# Reading the interface between a minibinder and VirB7

The target is VirB7, a putative lipoprotein of a bacterial type IV secretion system: MKKYILALLILVVVSACSNNSWRTASRESAGIAPRPDIDKSAVIEVYAADAYSWRGWFAVHTWIALKTENAAEYTVYEVVGWRVRSGLPALREYKTPTPDRFWYGAEPQKVLSIQGDKAARLIPQITSAISRYPWANEYTIFPGPNSNTFPAWIGLQVPELELKMPFNAIGSGYAD

The starting minibinder has 72 residues: MKMRRILTFDIETPKGDKLFVDFYKISENKFFVGVYDEDGRPLGFITSKENMEKYIEMIRKNFKVHKEIDLQ

Structure prediction before any mutation:
Amino acid sequence: MKKYILALLILVVVSACSNNSWRTASRESAGIAPRPDIDKSAVIEVYAADAYSWRGWFAVHTWIALKTENAAEYTVYEVVGWRVRSGLPALREYKTPTPDRFWYGAEPQKVLSIQGDKAARLIPQITSAISRYPWANEYTIFPGPNSNTFPAWIGLQVPELELKMPFNAIGSGYAD
Amino acid sequence: MKMRRILTFDIETPKGDKLFVDFYKISENKFFVGVYDEDGRPLGFITSKENMEKYIEMIRKNFKVHKEIDLQ
Repeated sequence: MKKYILALLILVVVSACSNNSWRTASRESAGIAPRPDIDKSAVIEVYAADAYSWRGWFAVHTWIALKTENAAEYTVYEVVGWRVRSGLPALREYKTPTPDRFWYGAEPQKVLSIQGDKAARLIPQITSAISRYPWANEYTIFPGPNSNTFPAWIGLQVPELELKMPFNAIGSGYAD
Repeated sequence: MKMRRILTFDIETPKGDKLFVDFYKISENKFFVGVYDEDGRPLGFITSKENMEKYIEMIRKNFKVHKEIDLQ
């Protein structure tokens, strides 16, 4: 059994003893993503949200959100470990108008934000890189590949992004 | 893989969580960090020298440091 993957999932559930807000927290938007109904430009955003409780000081979860020009929704790409235990790819993709939703109660922060013509040009390079991601079916919290390995690797494939992963995006170095 | 413990902290977060943090050197730019609460619940990861230094700075800036032992 992969203790680190199980421990991360268990800690999200088990560590909520003093405050029930994470179990009942809204999954609504944090209000930081350009709204598709207002902003028609292409958008690239990378988000980070703290791990639960004291672990958030040392670790974040990161994900990529892409919106093409005039699109009604973002496409979110992220790597999540629980999917591998279910026989699914760790890398998942889904559409949402609100890619900036709270992550298990933690408010997301922007790591990278690019809009307009630069984003429109770089999005195809990002989606091409995503199709080549080497570890789409693997997840190991330590040493990786994990959720933070994915944006870090994309940043290496598309250097013009100038993506700088937070120092506490553990597993980013697996991409090197 | 051989690793040598080089630094340990007994610390307390602003919310009162008591943590033990151990830094291990694996190689010149490769370090293992182990963080544990009072119940032994862990978080472990590998980091670079530069990021290890950022973790140490974060600890000293934000946490109560009850004990710090340099083992180098």

The site combines the target's helical Trp54, Arg55, Trp57 and Phe58 with loop residues including Phe142, Phe167, Asn168 and Ile170. The binder meets it with strands, loops and a helix. Every structure and outcome here is computed, and none is measured.

Each design is compared with the reference, the best design so far. Substitutions are always in the binder.

## 1. p.Tyr55Ser

Binder Tyr55, on the helix, hydrogen-bonds to the backbone of target Phe58 and touches Phe58, Phe167 and Asn168. Does p.Tyr55Ser compromise binding?

Yes, predicted binding suffers severely, and no reliable pose emerges. Serine keeps a hydroxyl but probably lacks the ring's reach and surface.

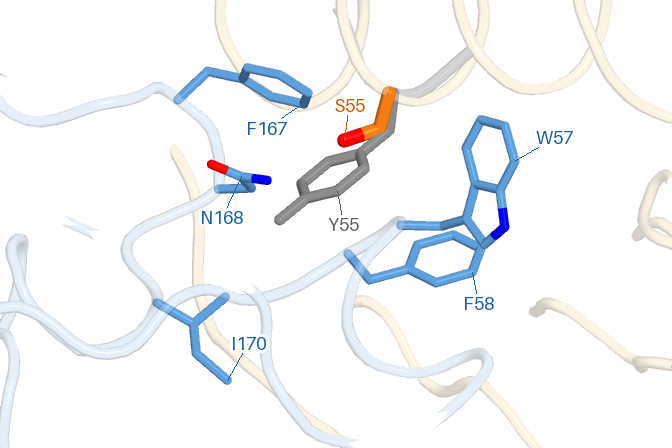
Binder p.Tyr55Ser, with the old side chain gray, the new orange, and target residues including Phe58 and Phe167 blue. Each close-up shows one of several predicted models, with close polar atoms joined by dashes; the text goes by what most predictions agree on, which may be fewer bonds.

## 2. p.Val35Ile

Binder Val35, on strand 3, rests against target Trp54 and Phe58. Is p.Val35Ile tighter or looser than the reference?

Neither: predicted affinity is similar, and valine stays. Isoleucine meets the same rings while nearby contacts shift, suggesting room for an extra carbon but little reward.

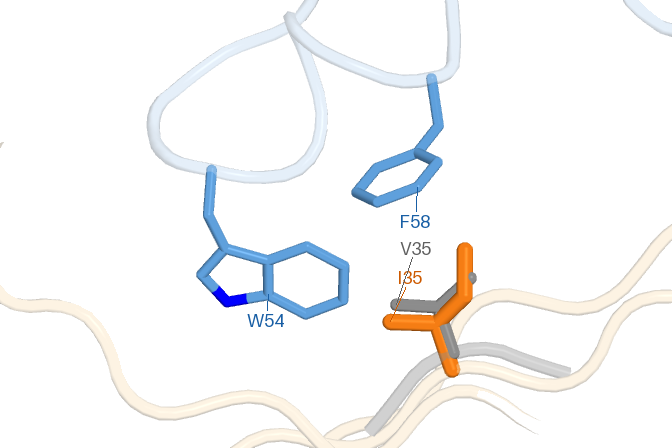
p.Val35Ile beside target Trp54 and Phe58.

## 3. p.Ile46Phe + p.Phe63Leu

Binder Ile46, on strand 4, touches target Phe142; binder Phe63, in a loop, touches target Trp57 and Phe58. Could p.Ile46Phe + p.Phe63Leu tighten the hold?

Yes, the modelled hold is tighter, and both carry forward. Phe46 spans target Phe142 and Pro143, while Leu63 keeps only Trp57. The new ring's broader coverage may help, but neither substitution is tested alone.

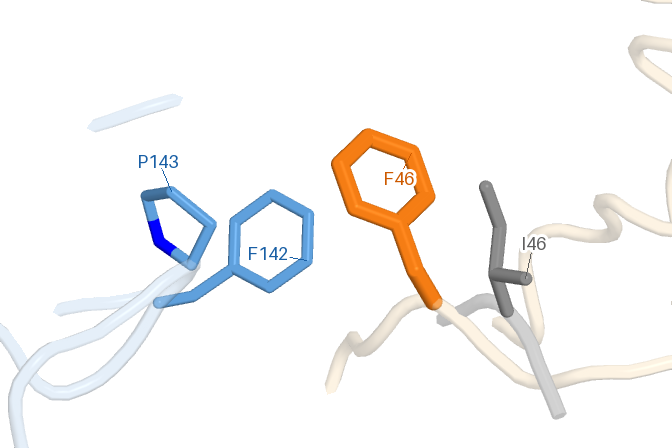
p.Ile46Phe beside target Phe142 and Pro143.

## 4. p.Leu43Thr

Binder Leu43, on strand 4, lies against target Trp54, Arg55 and Phe58. How does p.Leu43Thr alter the interaction?

The computed interaction is diminished, so leucine stays. Threonine hydrogen-bonds to target Arg55, but leucine's packing disappears, as does binder Pro42's backbone bond to that arginine. A polar contact apparently cannot replace the nonpolar surface.

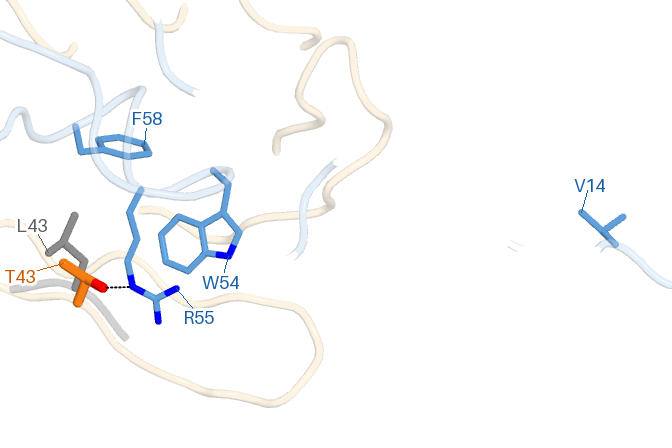
p.Leu43Thr with target Trp54, Arg55 and Phe58.

## 5. p.Tyr55Arg + p.Ile59Val

Binder Tyr55 bridges target Phe58, Phe167 and Asn168, and its helix neighbour Ile59 also meets Phe58. Does p.Tyr55Arg + p.Ile59Val compromise binding?

Yes, predicted binding weakens, and both are dropped. The new arginine keeps the backbone bond but packs only against target Phe167. Valine hardly reaches target Phe58, which binder Leu19 and Val21 also release. Poorer coverage of that ring may be responsible.

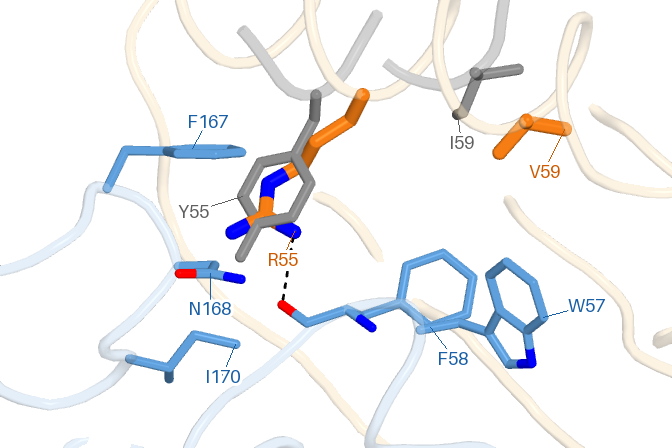
p.Tyr55Arg + p.Ile59Val with target Phe58, Phe167 and Asn168.

## 6. p.Met58Val + p.Asn62Val

On the binder's helix, Met58 touches target Trp57 and Phe58, and Asn62 touches Trp57. Is p.Met58Val + p.Asn62Val tighter or looser than the reference?

Far looser in the prediction, with no dependable pose, so the reference stands. Valine is short and favors helices poorly, which could matter at either position.

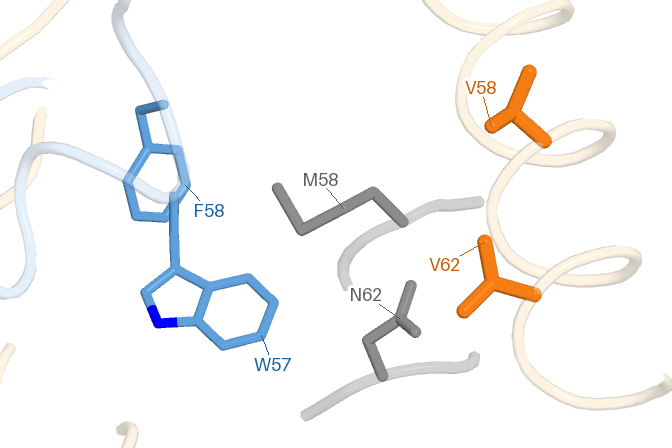
p.Met58Val + p.Asn62Val, overlaid on the reference pose, with target Trp57 and Phe58.

## 7. p.Leu43Ser + p.Asn62Leu

Binder Leu43 covers target Trp54, Arg55 and Phe58, while binder Asn62 meets target Trp57. Could p.Leu43Ser + p.Asn62Leu give a firmer hold?

No, the expected hold is much looser, and neither is kept. The pose is uncertain. Serine may repeat threonine's loss of packing, though position 62 could contribute.

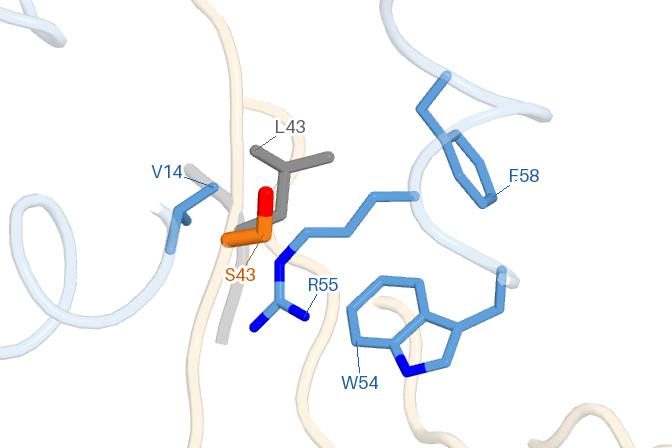
p.Leu43Ser, overlaid on the reference pose, with target Trp54, Arg55 and Phe58.

## 8. p.Arg41Gly + p.Phe46Leu

On binder strand 4, Arg41 grazes target Trp54 and Arg55, and Phe46 covers target Phe142 and Pro143. What does p.Arg41Gly + p.Phe46Leu do to the interaction?

The modelled interaction is greatly diminished, and both are discarded. The binder cannot be placed reliably. Glycine may loosen the strand, leucine may sacrifice aromatic packing, or both.

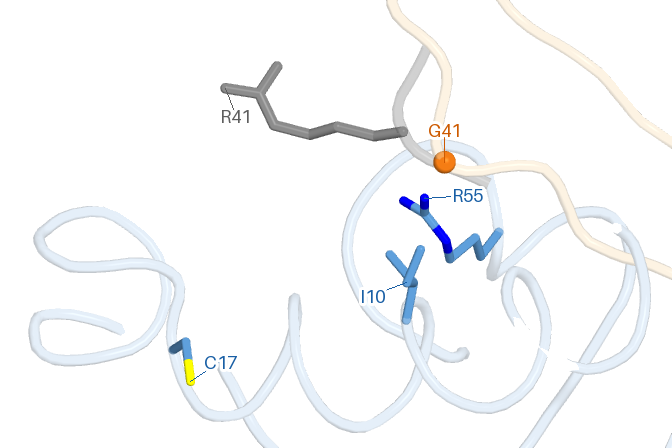
p.Arg41Gly with target Ile10, Cys17 and Arg55.

## 9. p.Pro42Met + p.Leu43Val

Binder Pro42 makes a backbone hydrogen bond to target Arg55, beside Leu43's contacts with target Trp54, Arg55 and Phe58. Does p.Pro42Met + p.Leu43Val compromise binding?

Yes, computed binding weakens, leaving the reference in place. Methionine only brushes the target, the bond is lost, and valine retains just Trp54. Thinner packing is a plausible cause.

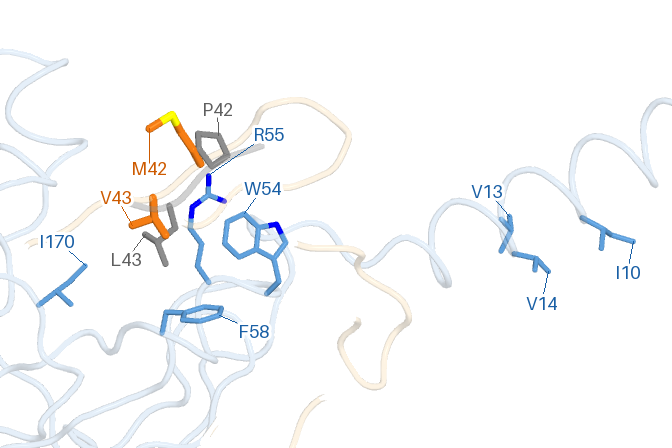
p.Pro42Met + p.Leu43Val with target Trp54, Arg55 and Phe58.

## 10. p.Asp17Met + p.Leu43Tyr

Binder Asp17, on strand 2, touches target Trp54, as does Leu43. Is p.Asp17Met + p.Leu43Tyr tighter or looser than the reference?

Much looser, by prediction, and neither stays. Methionine keeps target Trp54; tyrosine gains target Ala59 and Ile141 but loses Phe58. Binder Leu19, Asp37 and Pro42 also lose contacts, so added bulk may disturb the fit.

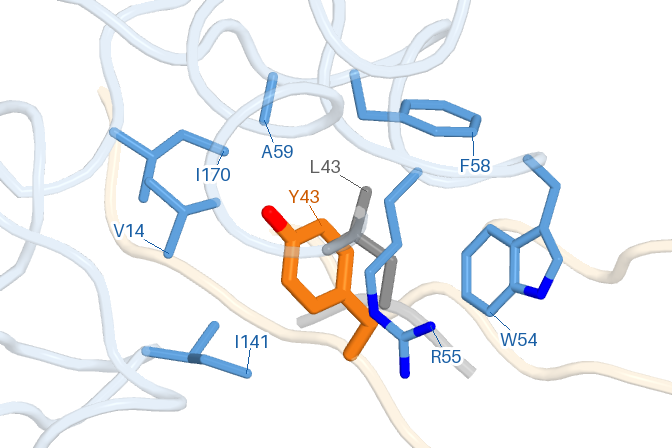
p.Leu43Tyr with target Trp54, Arg55, Ala59 and Ile141.

## 11. p.Phe32Trp

Binder Phe32, on strand 3, leans against target Phe142. Could p.Phe32Trp tighten the hold?

No, the predicted hold stays similar, and phenylalanine remains. Tryptophan meets the same partner, its larger ring apparently adding little.

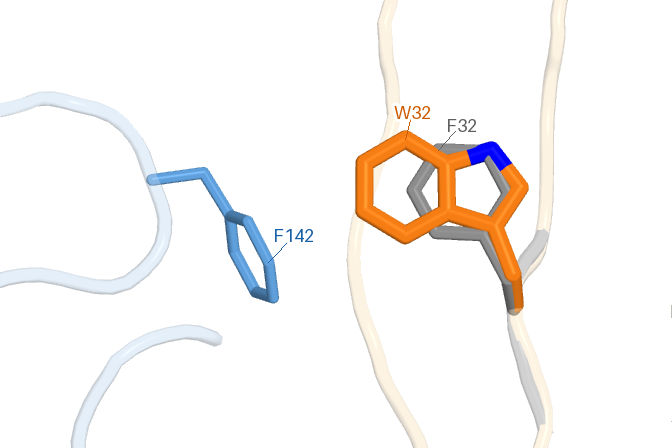
p.Phe32Trp beside target Phe142, with the old binder overlaid on the new pose.

## 12. p.Thr8Val + p.Gly34Leu

Binder Thr8 and Gly34, on strands 1 and 3, make no consistent target contact. How does p.Thr8Val + p.Gly34Leu alter the interaction?

The computed interaction is enhanced, and both join the reference. Neither new residue steadily touches the target, so contacts do not explain this. The pair might stabilize the binder's sheet.

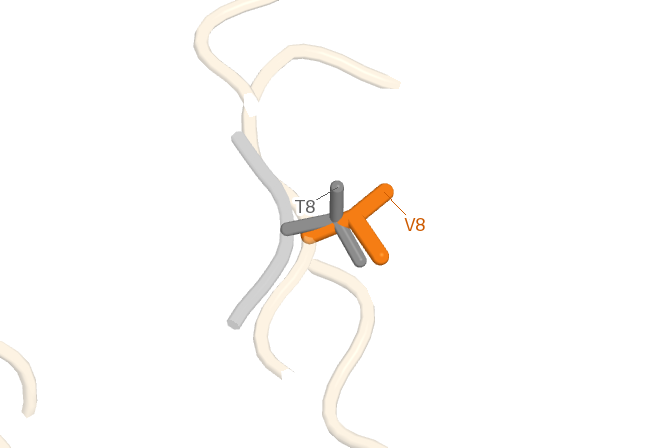
p.Thr8Val, with no target residue close enough to draw.

## 13. p.Gly44Pro

Binder Gly44, on strand 4, scarcely reaches target Phe142. Does p.Gly44Pro compromise binding?

It doesn't; predicted binding strengthens greatly, and proline is kept. Its ring sits against target Phe142. Binder Leu43 gains target Ile170, although binder Phe45 releases target Phe58. Proline probably adds nonpolar surface while restraining the backbone.

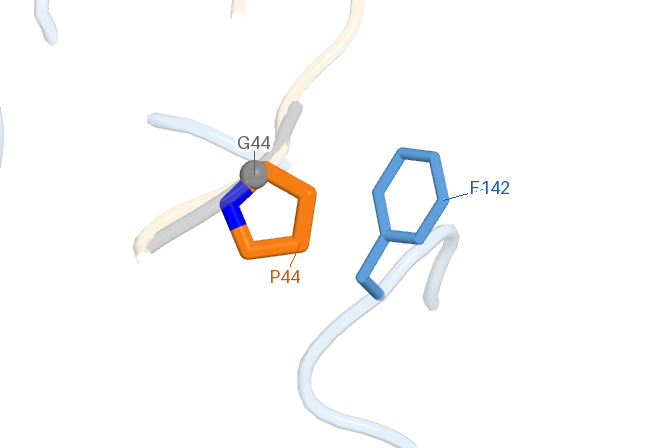
p.Gly44Pro beside target Phe142.

## 14. p.Phe20His + p.Leu43Val

Binder Phe20, on strand 2, has no lasting target contact; Leu43 now touches target Trp54, Arg55 and Ile170. Is p.Phe20His + p.Leu43Val tighter or looser?

Neither: modelled affinity roughly matches the reference, which stands. Histidine makes no steady contact either. Valine keeps target Trp54 and Arg55, perhaps enough here even without binder Pro42's backbone bond.

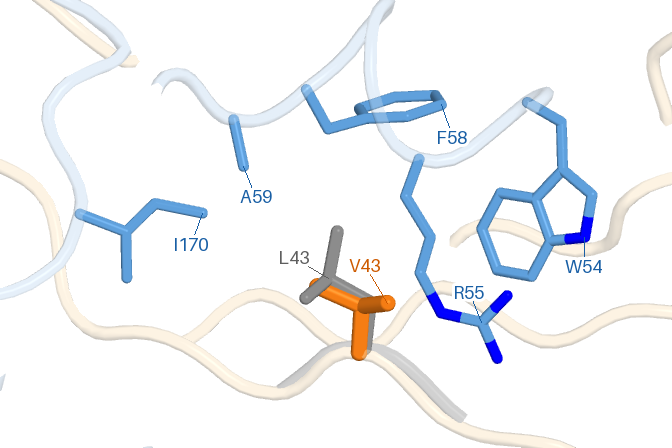
p.Leu43Val with target Trp54, Arg55 and Ile170.

## 15. p.Tyr36Val

Binder Tyr36, on strand 3, just skims target Trp54. Could p.Tyr36Val give a tighter hold?

No, the expected hold is similar, and tyrosine stays. Valine has no regular target contact, and binder Leu43 loses target Ile170, suggesting that both lost contacts are dispensable.

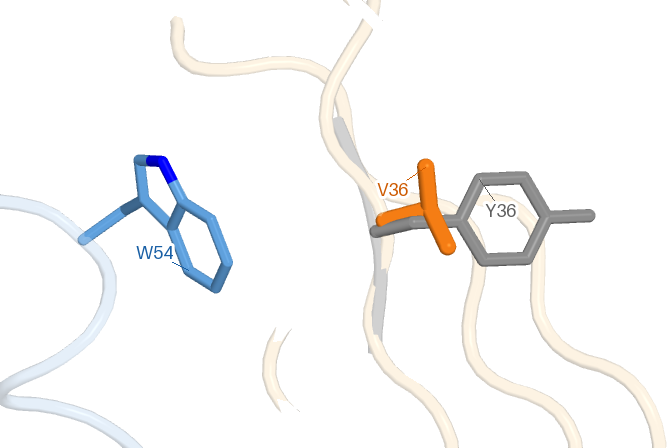
p.Tyr36Val with target Trp54.

## What VirB7 wants from a binder

Design 13 is best overall, with a confidently modelled interface and far better predicted binding than the start. It carries p.Thr8Val + p.Gly34Leu + p.Gly44Pro + p.Ile46Phe + p.Phe63Leu.

Its sequence is: MKMRRILVFDIETPKGDKLFVDFYKISENKFFVLVYDEDGRPLPFFTSKENMEKYIEMIRKNLKVHKEIDLQ

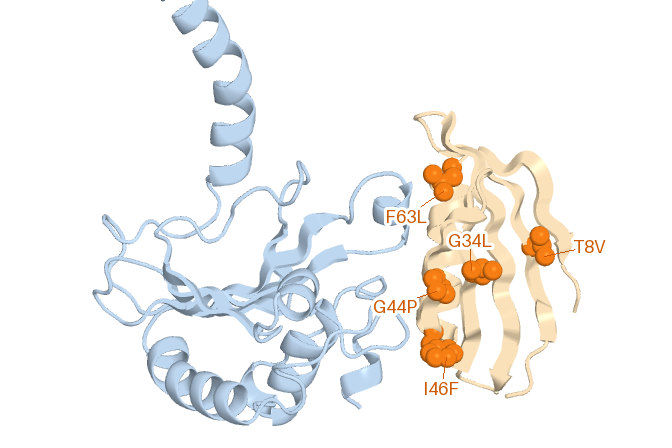
The final complex, with the target pale blue, the binder pale orange and substituted side chains as orange spheres.

The predictions favor fitted, nonpolar coverage of the target's aromatic rings. On the binder's helix, they favor Tyr55 for packing and hydrogen bonding at target Phe58, with Met58, Ile59 and Asn62 retained alongside. Against target Phe142, they favor rigid Pro44, the only gain isolated to one substitution, and probably aromatic Phe46. Binder position 43 suits a medium aliphatic side chain against target Trp54 and Arg55: leucine, or in one setting valine. Away from the interface, the Val8 and Leu34 pair is favored.

The predictions disfavor serine at binder position 55 and threonine at 43. Paired substitutions also caution against serine or tyrosine at 43, valines at 58 and 62, and glycine at 41 with leucine at 46. Extra bulk at 32 or 35 brings no predicted benefit.